Mutations in a nanobody designed against an AsnC family regulator

An asparagine on a helix of the target, an AsnC family transcriptional regulator, sat among the CDR1 and CDR3 side chains of the starting nanobody. The site extended along this helix and onto a neighbouring strand. All structures and effects described here were computed, and real binding may differ.

Target: MDETDYKIIDFLREDSRETNMEIARKLNVSEGTIRKRIMNLVNSGIIRKFTIETSLSIEGIVLIELDSRQASNTLKTLKSLYSDIYEFSGSIDVAVRISKNTIEELNMEVDKIRDLKGVVNTDTMVRLK

Starting nanobody: QVQLVESGGGSAQPGGSLRLSCAVSGSGFITLTMGWFRQAPGKQRELVARIYSSSGSTNYADSVKGRFTISRDNGWNTVYLQSNSLKPEDSAVYYCNVSAFNLKLRRLRDYWGQGTQVTVSS

Residues are numbered sequentially along each chain, without an antibody numbering scheme. Mutations were made in the binder, each step starting from the best design so far, the working design.

Following S54D, the nanobody was predicted to bind as strongly as before. This CDR2 serine had only grazed target E104. The aspartate rested against it, but pairing like charges may have offset any benefit. Serine was retained.

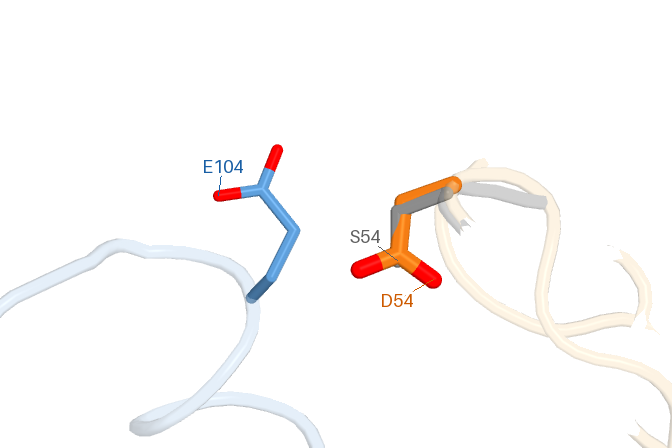
S54D beside target E104, with the old side chain gray, the new one orange and target residues blue. In every panel, a dashed line is a polar contact in that particular model; the text follows the consensus of the predictions, so the two can differ.

The predicted binding verdict for L108I in CDR3 was steady. Like leucine, isoleucine lay against target N107 and T124 and formed a backbone hydrogen bond with T124. It also reached target L106 and V126, to no evident advantage, and was not adopted.

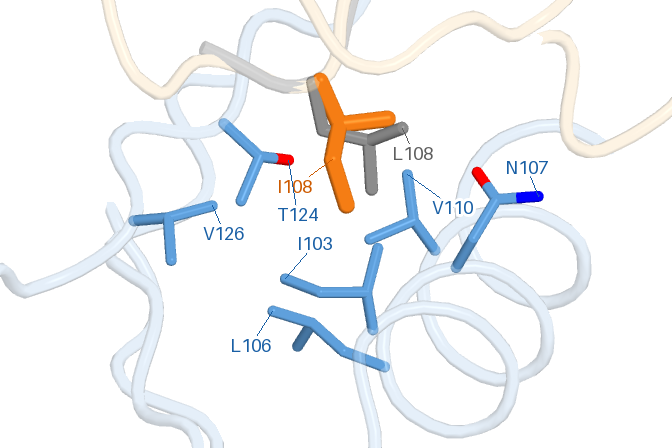
L108I with target I103, L106, N107, V110, T124 and V126.

With R109F, the binder was expected to bind far less tightly. The CDR3 arginine had formed a salt bridge with target D123, and the variant could not be placed reliably. An uncharged ring probably made a poor partner for that carboxylate, and arginine stayed.

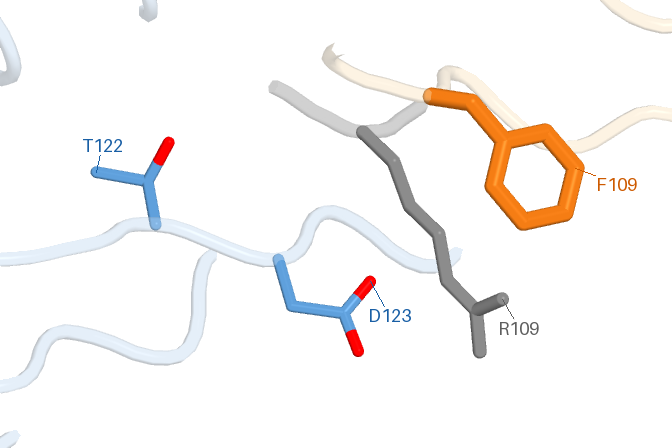
R109F with target T122 and D123.

By the model's reckoning, L32D/S54Y was a far weaker binder than the working design. Binder L32 in CDR1 had rested on target N107, with S54 near target E104. The variant had no dependable pose and was dropped. A new negative charge near an acidic helix might have been responsible, but so might the bulky tyrosine.

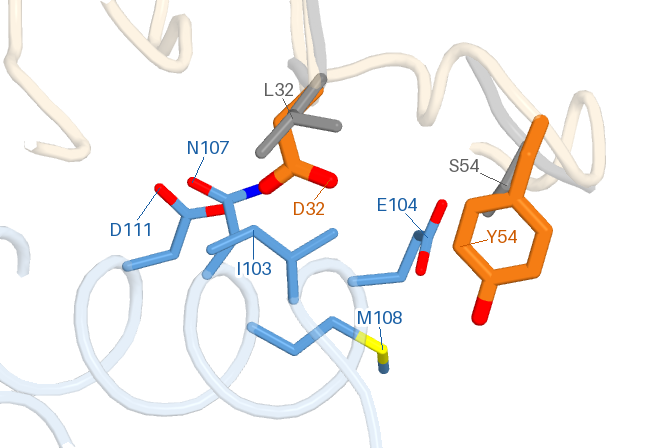
L32D/S54Y laid onto the earlier pose, with target I103, E104, N107, M108 and D111.

Following Y52F/F101H, predicted binding was much weaker. Binder Y52 in CDR2 had lain against target M108, and F101 in CDR3 against the hydrophobic I103 and V126 of the target. No convincing complex emerged, so the lost hydroxyl and the more polar ring could not be judged separately. Neither was kept.

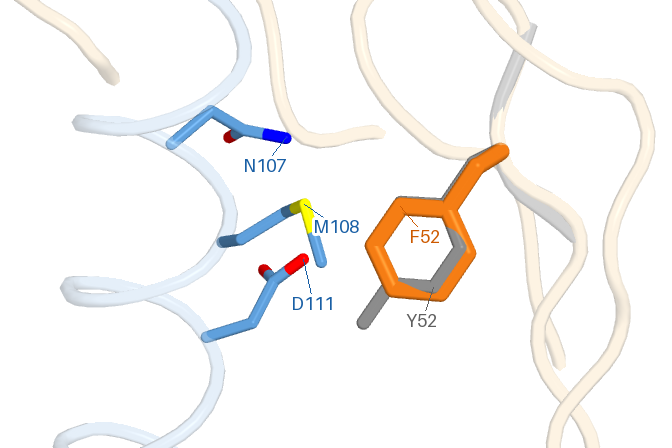
Y52F laid onto the earlier pose, with target N107, M108 and D111.

For T33S in CDR1, the computed binding verdict was an improvement. Serine preserved the hydrogen bonds to target N107 and D111 without pressing against D111 as threonine had. Binder L32 gained contact with target I103, and framework L47 with target D115, while framework W112 lost its hydrogen bond to target N121. Removing the methyl group may have let the surfaces settle together. T33S entered the working design.

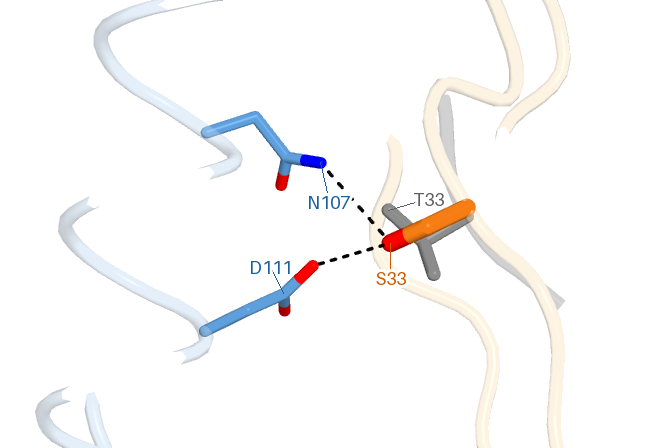
T33S with target N107 and D111.

After I30R/L103I, the binder was expected to hold the target more tightly. In CDR1, I30 had made no lasting contact, whereas arginine formed a salt bridge with target E104. Binder position 103 in CDR3 made no stable contact with either side chain, and binder D110 gained a backbone hydrogen bond with target T122. The charge pair was a plausible cause, though it was not isolated. Both mutations were carried forward.

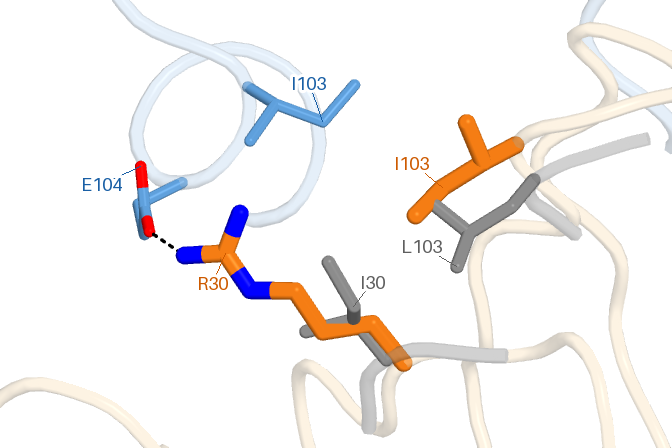
I30R/L103I with target I103 and E104.

The model rated D110Y a weaker binder than the working design. This CDR3 aspartate had formed a salt bridge with target R114 and hydrogen bonds with T122. Tyrosine instead hydrogen-bonded to target D111 and lay against R114, while framework F37, R45 and L47 lost contacts with target R114, V119 and D115, respectively. The ring probably pushed the framework away, and it was rejected.

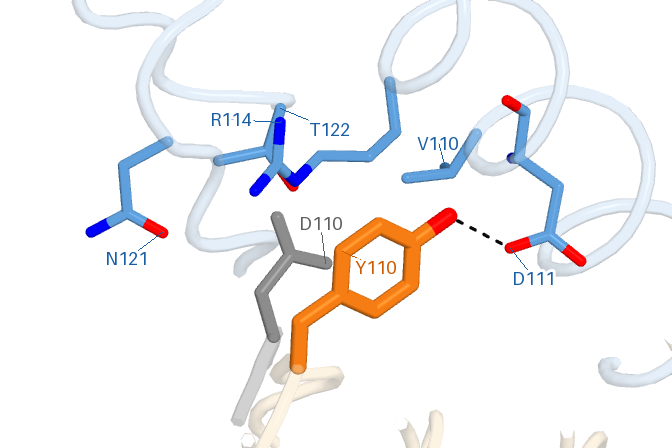
D110Y with target V110, D111, R114, N121 and T122.

Following S99G in CDR3, the nanobody was predicted to bind more weakly. Serine had hydrogen-bonded to target N107, which glycine only brushed. New contacts from binder Q44 to target D67 and binder Y52 to target D111 apparently did not make up for the hydroxyl. Serine remained.

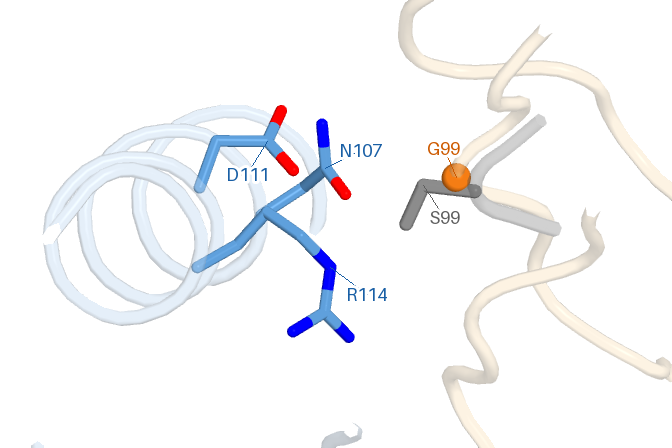
S99G with target N107, D111 and R114.

The modelled binding verdict for S33Y was much worse. Serine had hydrogen-bonded to target N107 and D111, and the variant found no reliable position. Although tyrosine also carries a hydroxyl, its ring was probably too large for this spot. It was discarded.

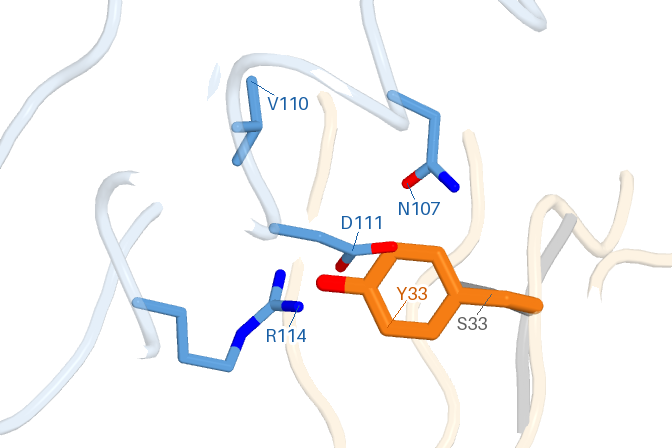
S33Y laid onto the earlier pose, with target N107, V110, D111 and R114.

With D110G, the binder was expected to bind more tightly. The salt bridge to target R114 and the hydrogen bonds to T122 disappeared, and glycine lay only at the fringe of target R114, N121 and T122. The contacts did not explain the gain. Given the tyrosine result, room or backbone freedom may have mattered more here than polar bonds. D110G joined the working design.

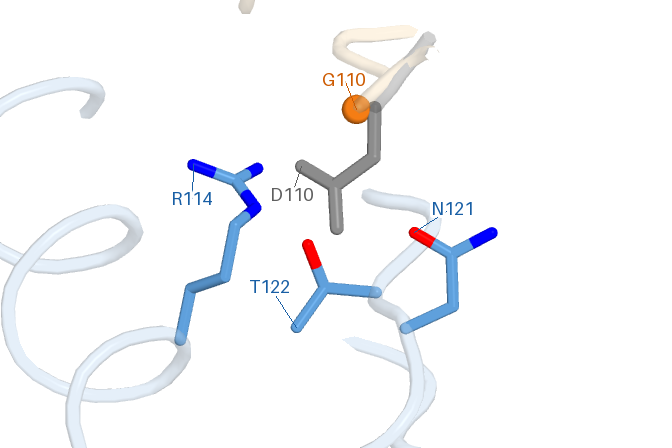
D110G with target R114, N121 and T122.

By the model's estimate, L32F/S33H was a much weaker binder. Leucine had covered target I103 and N107, next to the serine's hydrogen bonds, and the variant could not be positioned with confidence. Crowding by histidine would fit the S33Y result, but the phenylalanine was not tested alone. Both were dropped.

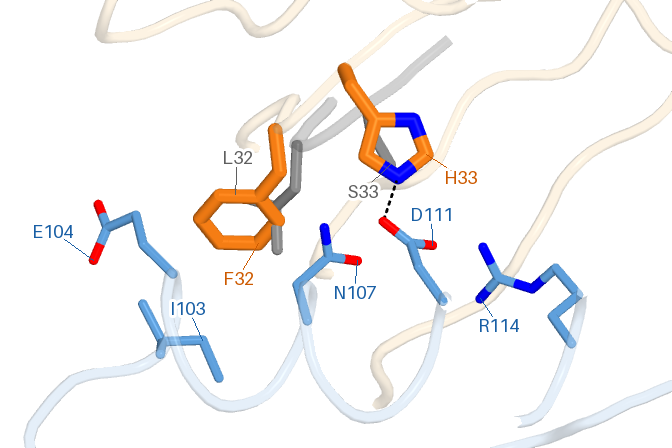
L32F/S33H with target I103, E104, N107, D111 and R114.

Following S99I, computed binding was far weaker. Isoleucine replaced the hydrogen bond to target N107 with packing against N107 and R114. Binder Y52 and S54 gained contacts, but F37, R45 and L47 lost the same ones as with D110Y. Together with S99G, this suggested a need for a side chain both small and polar, and serine stayed.

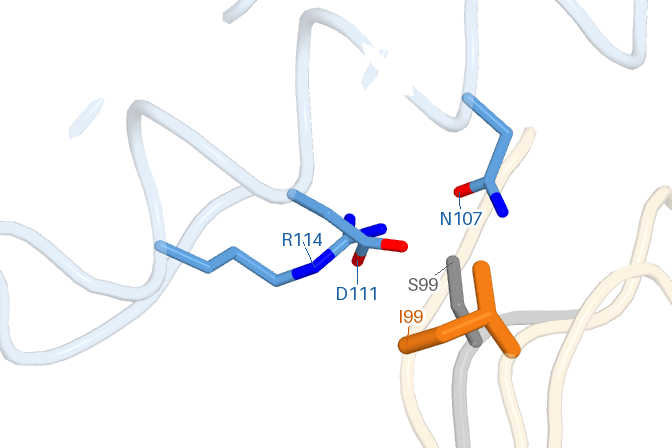
S99I with target N107, D111 and R114.

For S33T/L108I, the predicted binding verdict was worse. Threonine kept the hydrogen bonds but again pressed on target D111. Isoleucine exchanged contact with target V110 for L106 and V126, and binder F37 lost touch with target R114. The earlier single mutations pointed to threonine as the likelier cause, although the background had since changed. Neither was adopted.

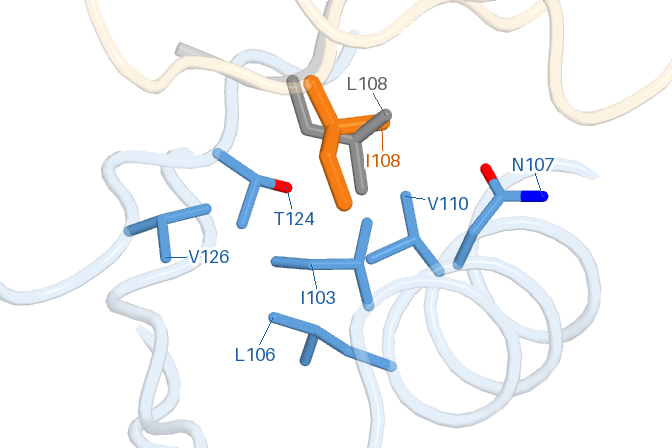
L108I with target I103, L106, N107, V110, T124 and V126.

After L32Y, the binder was expected to bind about as tightly as the working design. Tyrosine kept leucine's contacts with target I103 and N107 and also reached E104, while binder R30 lost its salt bridge to E104. Gain and loss may have cancelled, and leucine was retained.

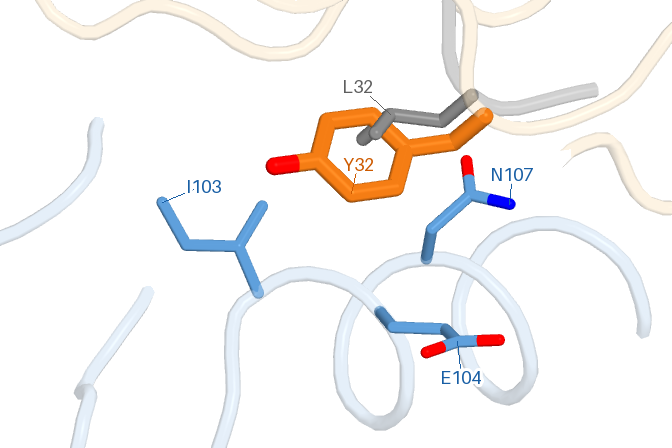
L32Y with target I103, E104 and N107.

The best design overall carried I30R/T33S/L103I/D110G. It was predicted to bind far better than the starting nanobody, with moderate confidence in the modelled interface.

Final nanobody: QVQLVESGGGSAQPGGSLRLSCAVSGSGFRTLSMGWFRQAPGKQRELVARIYSSSGSTNYADSVKGRFTISRDNGWNTVYLQSNSLKPEDSAVYYCNVSAFNIKLRRLRGYWGQGTQVTVSS

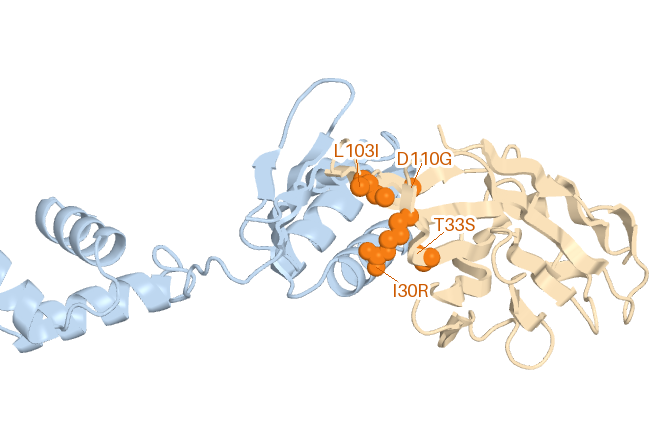
The final complex, with the target pale blue, the binder pale orange and side chains that differ from the start as orange spheres.

The predictions favored small hydroxyl side chains against the target helix: serine at binder position 33 for target N107 and D111, and serine at 99 for N107. They also favored arginine facing acidic residues, most clearly binder R109 at target D123 and probably R30 at E104. Binder R50 paired with target D111 and D115, and binder R107 with D123, though neither was varied. Binder L32, Y52, F101 and L108 supplied packing, with tyrosine tolerated at 32 and isoleucine alone tolerated at 108, while the CDR3 backbone bonded to target T124 and V126. Glycine was preferred at binder position 110. The predictions argued against bulk at binder positions 33, 99 and 110, against losing the hydroxyl at 99 or the charge at 109, and against changes that loosened framework contacts around target R114 and D115.